A minibinder against a DUF2249 domain-containing protein from Halorubrum

The target, a DUF2249 domain-containing protein from Halorubrum, was represented by this sequence: MELETAALERTDAPADRPVETLDVRDLGPPEPLRQTLELLADLPDETVLVQRNDRAPQFLYPKLDDRGYAHETIEADGAVVTAIWMAGDDTGVSDETVADGTDEEGDR

The starting binder, 89 residues long, had this sequence: SYKEALAEVYRKIRKLIKLAKKVRKSKEVKEKEELSEILRLLYRVKGADPDPIIEALVKGRDLIEEKAKTQPLLKEVLDRIMEILYIMS

Predicted structure:
Amino acid sequence: MELETAALERTDAPADRPVETLDVRDLGPPEPLRQTLELLADLPDETVLVQRNDRAPQFLYPKLDDRGYAHETIEADGAVVTAIWMAGDDTGVSDETVADGTDEEGDR
Amino acid sequence: SYKEALAEVYRKIRKLIKLAKKVRKSKEVKEKEELSEILRLLYRVKGADPDPIIEALVKGRDLIEEKAKTQPLLKEVLDRIMEILYIMS
Repeated sequence: MELETAALERTDAPADRPVETLDVRDLGPPEPLRQTLELLADLPDETVLVQRNDRAPQFLYPKLDDRGYAHETIEADGAVVTAIWMAGDDTGVSDETVADGTDEEGDR
Repeated sequence: SYKEALAEVYRKIRKLIKLAKKVRKSKEVKEKEELSEILRLLYRVKGADPDPIIEALVKGRDLIEEKAKTQPLLKEVLDRIMEILYIMS
């Protein structure tokens, strides 16, 4: 199974954006952390990065949070896959879409 | 969780410090200054930011990596450094 497909299907990562991949399993420490952050800095904001690792990159997460990235990690096909994308277009629902049943009508 | 991962890193750093002190005392090991510098770097590590921790461990690796190929006690120190770096990356 394509790991990118699994990441897009099983996380909240946006499925309609360009996808870039980075496999860090063959990199000696600390390169997985360093190269992931360097690539993110070079990528366009709309691009989703899918990182393949042999374990969850726990120390990457606060760096991603500080830089405004959303991220989710899953296990797929014996690998640990982290989808990373800009959180500016919040994947959660905002009040303008839902509420709230929404403004459109509840009040009549 | 990050807090649990960080606690494990500091627990392993404390064990690494004990090992480096023991290895530095060995008559079989000539790299006394390198091990002293590793200890100095590790004693300065604090806080939750991974960057200073990684930097200290990378510098420690660089100090002994070549000699560890032929000195088993230095290899033990190097293995612990690389174990922590692996956890952190």

The site combined the nonpolar side chains of target P29, P30, P32, L33, F59 and P62 with the polar or charged D54, R55, Q58 and K63. All structures and binding outcomes described here were computed, not measured.

At the start, binder Y2, A5 and V9 in helix 1, P50 in helix 3 and M88 in helix 4 surrounded target F59. Binder M82 and L85 lay against target P29, and binder I54, V58 and S89 against target P30. Binder D51 and Y86 supplied the polar contacts. Each round mutated the best design so far, called the baseline, and was judged against it.

Round 1 introduced D49T + P50V + D51N around the start of helix 3. For this variant, binding to the target probably deteriorated. Valine preserved the packing of position 50 against target F59, but the salt bridge from binder D51 to target K63 became a hydrogen bond from neutral asparagine. Losing the charge pair was a plausible cost, although the mutations were not separated. The starting design remained the baseline.

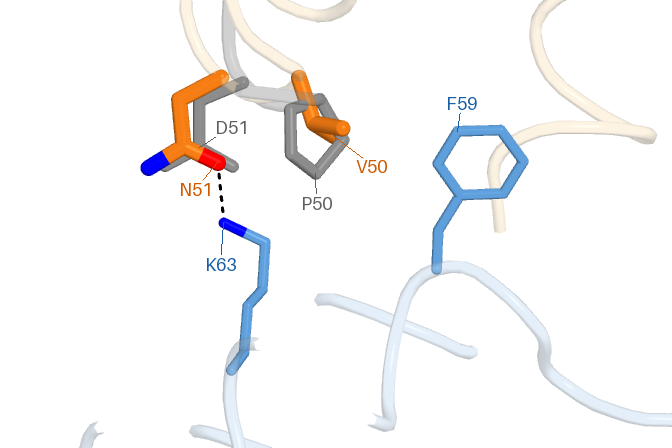
P50V and D51N are shown with target F59 and K63, with old side chains in gray, new ones in orange and target residues in blue. Throughout, dashed lines are the polar contacts of just the one model drawn; the text goes by what most predictions agree on, which may be fewer bonds.

Round 2 made Y86F in helix 4, and the predicted outcome was a less stable complex. Phenylalanine kept both the packing and the backbone hydrogen bond with target R55, but lacked the hydroxyl through which tyrosine had bonded to target D54. That bond therefore appeared useful, and tyrosine stayed.

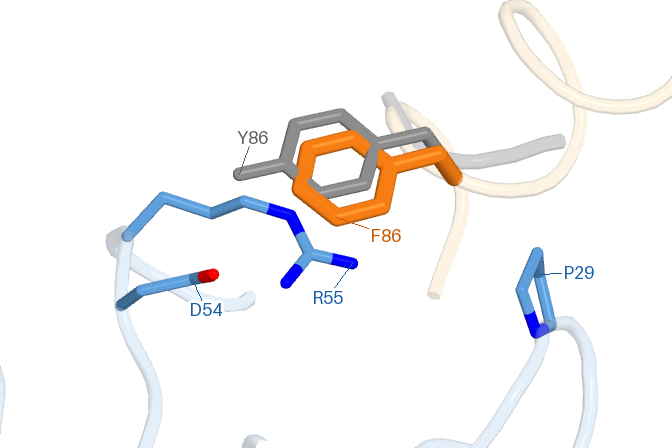
Y86F is shown with target P29, D54 and R55.

In round 2, the Y2W variant was predicted to engage the target about as strongly as the baseline did. Tryptophan rested against target F59 and P62, as tyrosine had from the same place in helix 1, while binder S89 lost contact with target P32. The larger ring found no new partner and was not adopted.

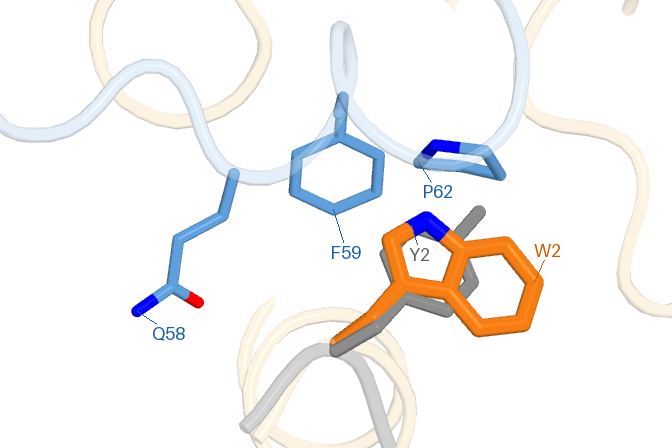
Y2W is shown with target Q58, F59 and P62.

Round 4 placed A5F in helix 1, and binding probably weakened. Alanine had touched target F59, whereas phenylalanine also reached target Q58, and binder I54 gained contact with F59. These additions did not explain the loss, though a bulky ring may have been awkward in a space suited to a methyl group. Alanine was retained.

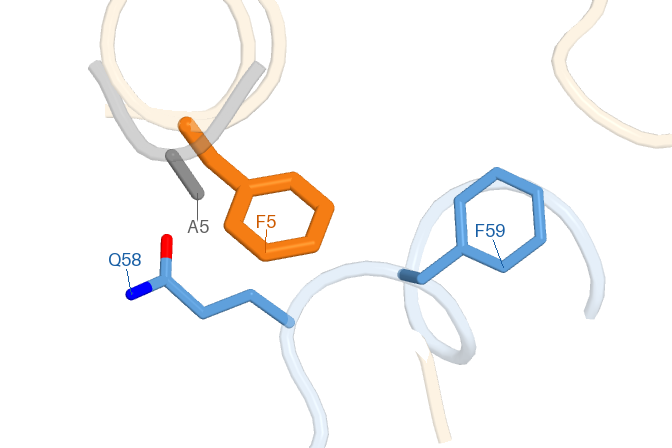
A5F is shown beside target Q58 and F59.

Round 5 combined L6Q + V58I + I87T, in helices 1, 3 and 4 respectively. The computed outcome was a greatly destabilized complex. Positions 6 and 87 only grazed the target before and after, and isoleucine met target P30 as valine had. Elsewhere, however, binder M82 came away from target P29 and binder S89 from target P30. The fit over these prolines may have suffered, but no single mutation could be blamed, and all were discarded.

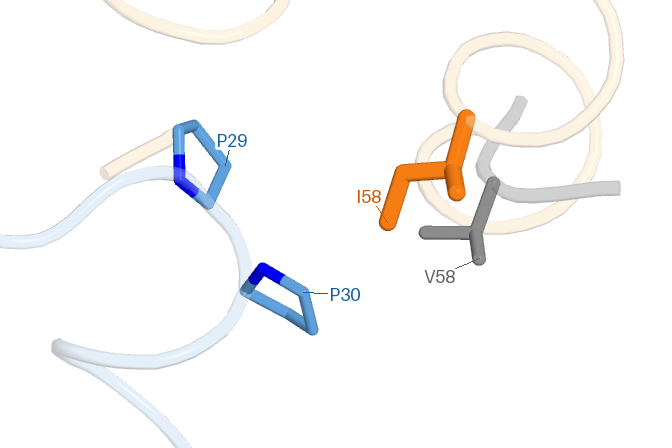
V58I is shown beside target P29 and P30.

In round 6, the D51R + L85A + Y86F variant was predicted to engage the target far less strongly than the baseline did. It could not be placed reliably on the target, so its contacts were unknown. On chemical grounds, it reversed the charge facing target K63, shortened a side chain that had covered target P29 and removed the hydroxyl bonded to target D54. The baseline stood.

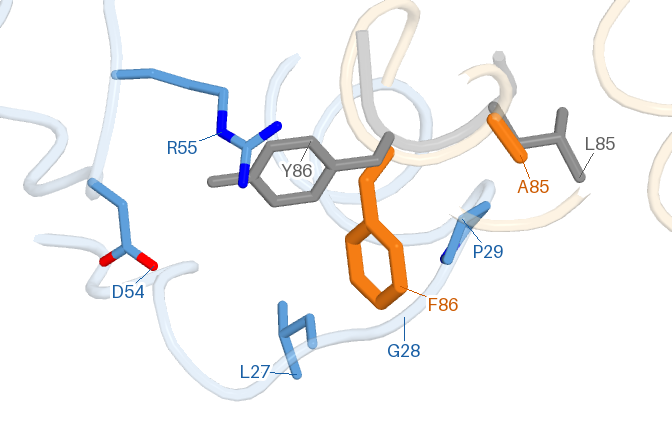
Y86F and L85A are shown with target L27, G28, P29, D54 and R55.

Round 7 made M88I in helix 4, and binding probably improved. Both side chains packed against target F59, and the only other change was that binder S89 left target P32, so the contacts offered no clear explanation. The less flexible isoleucine may have suited this particular setting. M88I entered the baseline.

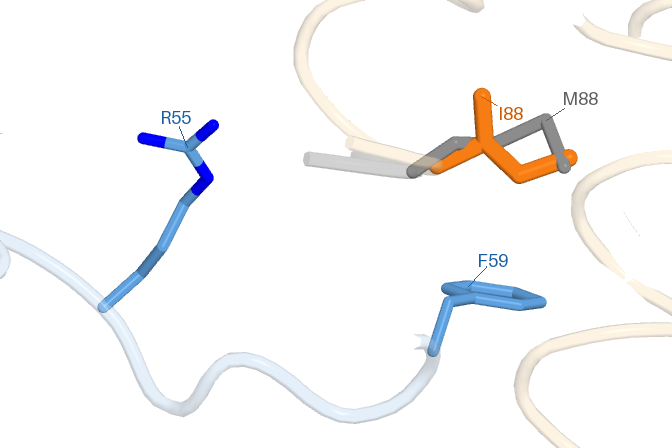
M88I is shown with target R55 and F59.

Round 8 tested Y2F in helix 1, with the predicted outcome of a more stable complex. In the baseline, tyrosine lay against target Q58, F59 and P62. Phenylalanine kept the packing with F59 and P62, and the contact with Q58 became a backbone hydrogen bond. Since its ring has no hydroxyl to offer, a small shift in position may have allowed that bond. Y2F was carried forward with M88I.

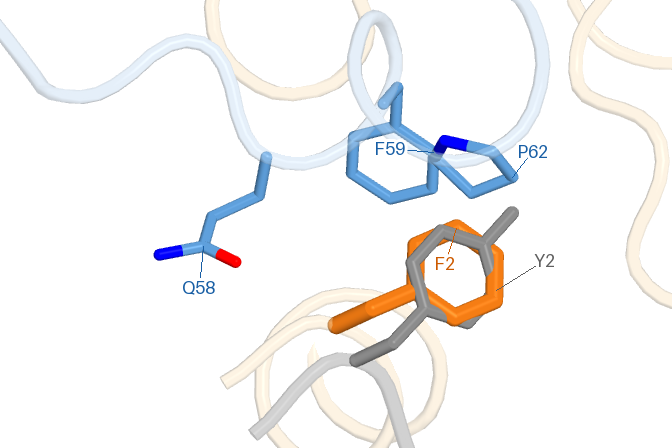
Y2F is shown with target Q58, F59 and P62.

In round 9, the helix 4 variant Y86R + I87F + I88L was modelled as engaging the target much less strongly than the baseline did. Arginine formed a salt bridge with target D54 but also brought its positive charge close to target R55. Binder F87 and L88 both contacted target F59, while binder F2 and A5 lost their contacts with target Q58, and binder L6 its packing with F59. Repulsion and a disturbed helix 1 could both have contributed. The set was dropped.

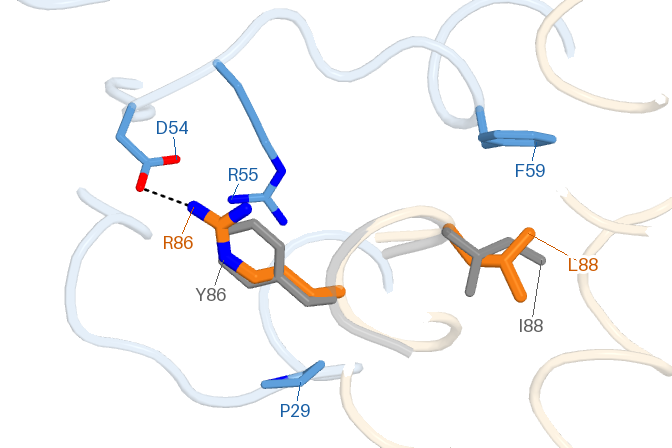
Y86R and I88L are shown with target P29, D54, R55 and F59.

Round 10 introduced L6K in helix 1, for which binding probably deteriorated. Leucine had packed against target F59 in this baseline, whereas lysine scarcely reached it. Target K63 also lost a salt bridge with binder D49 and contact with binder P50. A charged side chain seemed a poor substitute in this nonpolar cluster, and leucine stayed.

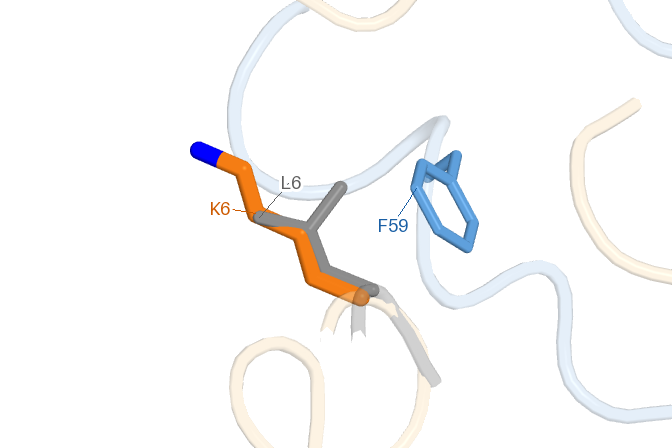
L6K is shown beside target F59.

Round 11 made S89T at the binder's C terminus, and the computed effect was to destabilize the complex. Threonine preserved serine's contact with target P30 and its main-chain hydrogen bond to the backbone of target L33, and added packing against L33. Elsewhere, the salt bridge between binder D49 and target K63 disappeared. The local contacts did not account for the decline, and the baseline was unchanged.

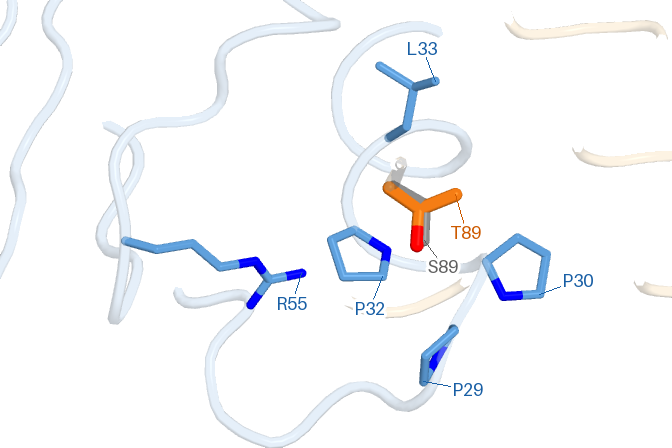
S89T is shown with target P29, P30, P32, L33 and R55.

In round 12, the G47N + I88M + S89T variant was predicted to engage the target more strongly than the baseline did. Loop position 47 had no lasting target contact in either form, the restored methionine lay against target F59, and threonine again added packing with target L33. Binder D49 and P50 lost contacts with target K63, as did binder I54 with target P30.

These contacts did not explain the gain. S89T alone had been unfavorable and I88M undid an earlier improvement, so either an indirect effect of G47N or an interplay among the mutations was possible. All three passed into the baseline together.

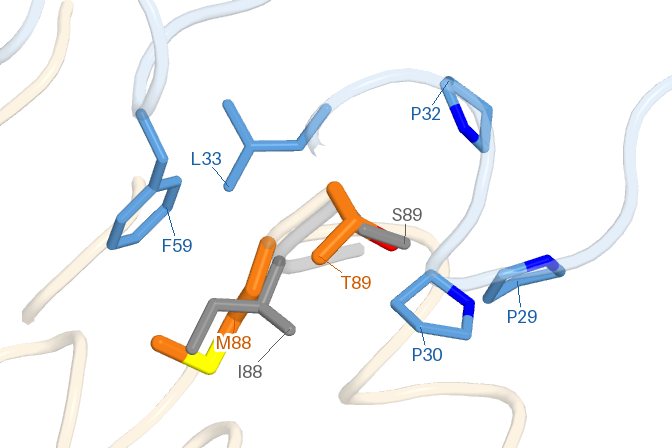
S89T and I88M are shown with target P29, P30, P32, L33 and F59.

Round 13 combined K27P + K59R + Q71N, and binding probably persisted about unchanged. Binder positions 27 and 71 lay in loops and position 59 in helix 3. None held a persistent contact with the target before or after, which fitted the neutral result. The mutations were not kept.

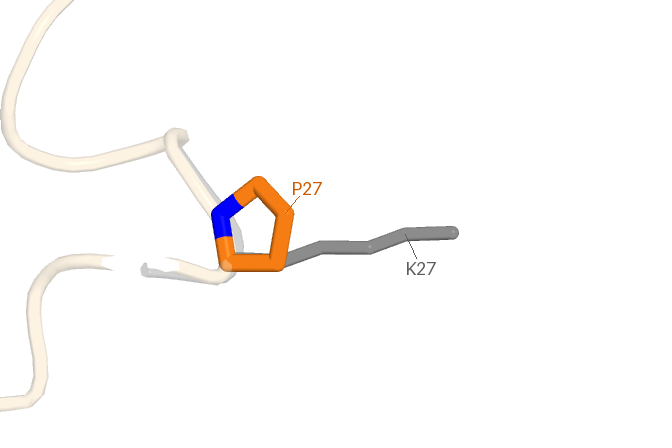
K27P is shown, with no target residue near enough to be drawn.

Round 14 tested T89N, and the predicted outcome was a severe destabilization of the complex. Threonine had touched target P30 and L33, with a hydrogen bond between its backbone and that of L33. Asparagine gave these up and lay against target P29 and P32, while binder Y86 lost its hydrogen bond to target D54. The end of the chain had apparently settled differently, at a cost that new packing elsewhere did not repay. Threonine stayed.

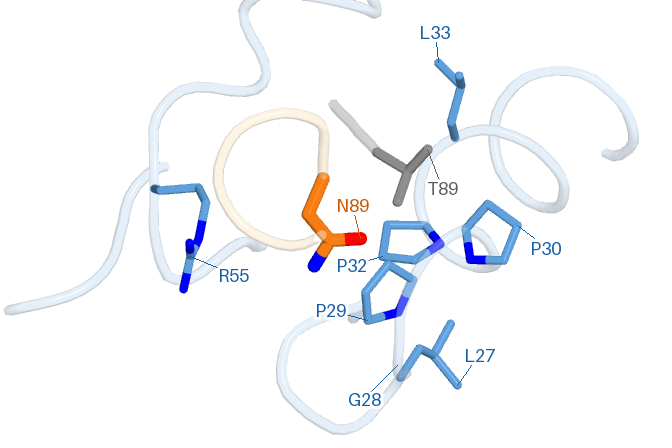
T89N is shown with target L27, G28, P29, P30, P32, L33 and R55.

In round 15, the helix 3 variant D51E + I54L + V58N was expected to engage the target far less strongly than the baseline did. Glutamate maintained the salt bridge to target K63, but position 54 lost its glancing contact with target L33, and position 58 no longer covered target P30. Polar asparagine may have been a poor partner for a proline ring, although its effect was not isolated. The variant was set aside.

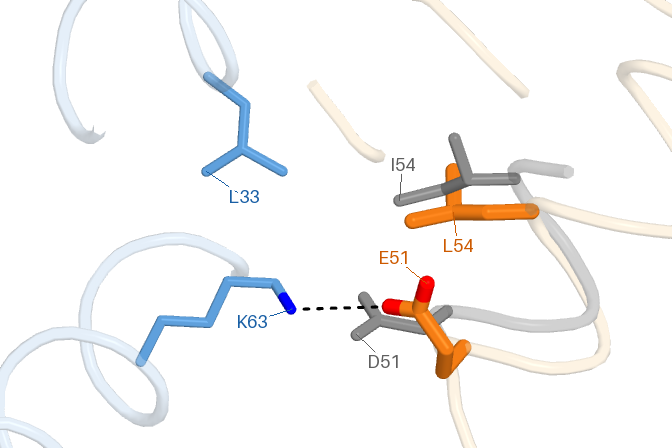
D51E and I54L are shown with target L33 and K63.

Round 16 made D51P near the start of helix 3, and binding probably worsened. Aspartate had formed a salt bridge with target K63, whereas uncharged proline only brushed the lysine. Proline is often tolerated in the first turn of a helix, so the missing charge seemed the simpler explanation. Aspartate was retained.

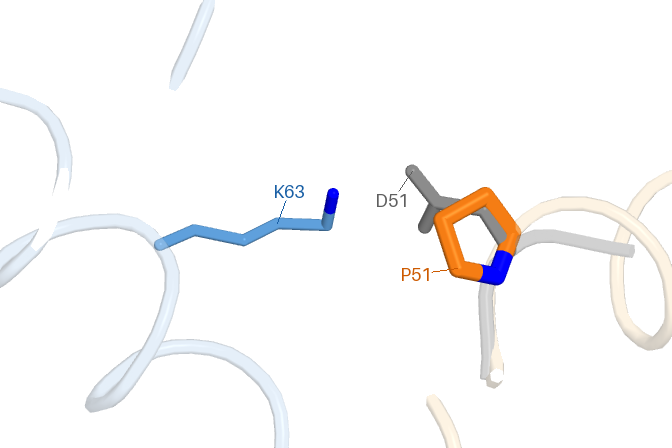
D51P is shown beside target K63.

Round 17 introduced I87F in helix 4, with a less stable complex as the computed outcome. Isoleucine had hardly touched target F59, and phenylalanine packed against it. However, binder F2 lost its backbone hydrogen bond to target Q58, binder A5 its packing with Q58, and binder L6 its packing with F59. The same losses had accompanied I87F in round 9, suggesting that the ring reached F59 at the expense of helix 1. It was not adopted.

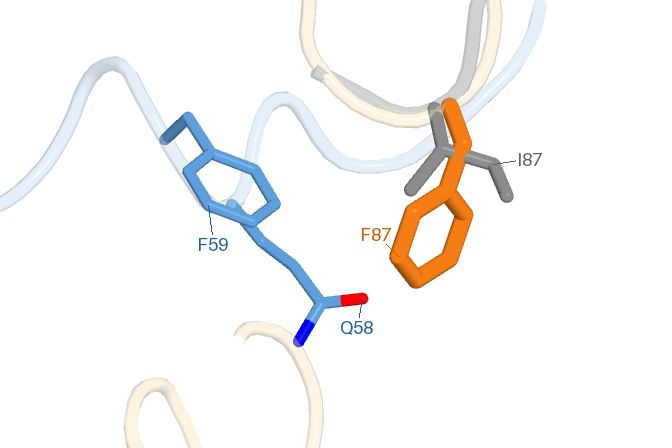
I87F is shown with target Q58 and F59.

In round 18, the D51A variant was predicted to engage the target less strongly than the baseline did. The salt bridge from helix 3 to target K63 vanished, and alanine made no lasting contact in its place. Together with D51P, this pointed to the value of a negative charge here, and the baseline was kept.

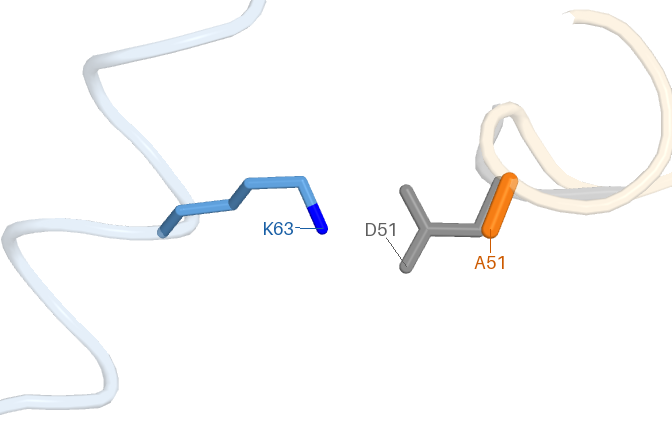
D51A is shown beside target K63.

The best design overall came from round 12 and differed from the start by Y2F + G47N + S89T, position 88 having returned to methionine. It was predicted to bind far better than the starting design, and its interface was modelled with confidence. Its sequence was: SFKEALAEVYRKIRKLIKLAKKVRKSKEVKEKEELSEILRLLYRVKNADPDPIIEALVKGRDLIEEKAKTQPLLKEVLDRIMEILYIMT

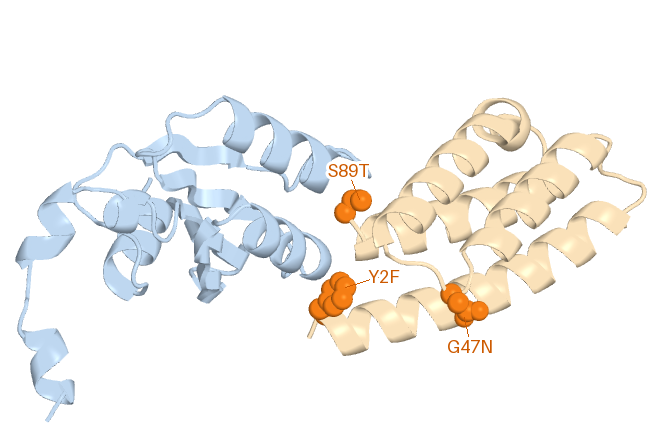
The whole final complex is shown with the target in pale blue, the binder in pale orange and the side chains that differ from the start as orange spheres.

Taken together, the predictions favored a nonpolar enclosure for target F59, built from binder F2, A5, L6, V9, P50 and M88. Phenylalanine served better than tyrosine at position 2, where tryptophan had offered no gain. Position 5 did better small and position 6 uncharged, while position 88 accepted methionine or isoleucine according to context. Added rings at positions 5 and 87 were unfavorable even though they made new contacts.

Over target P29 and P30, the favored design used hydrophobic V58, M82 and L85. Its terminal T89 kept a backbone hydrogen bond to target L33, although threonine came out ahead only alongside G47N + I88M. For the polar contacts, the predictions favored aspartate at binder position 51, facing target K63, and tyrosine at position 86, with its hydroxyl bonded to target D54 and its ring against target R55. They weighed against removing that charge or that hydroxyl, and strongly against asparagine at position 89.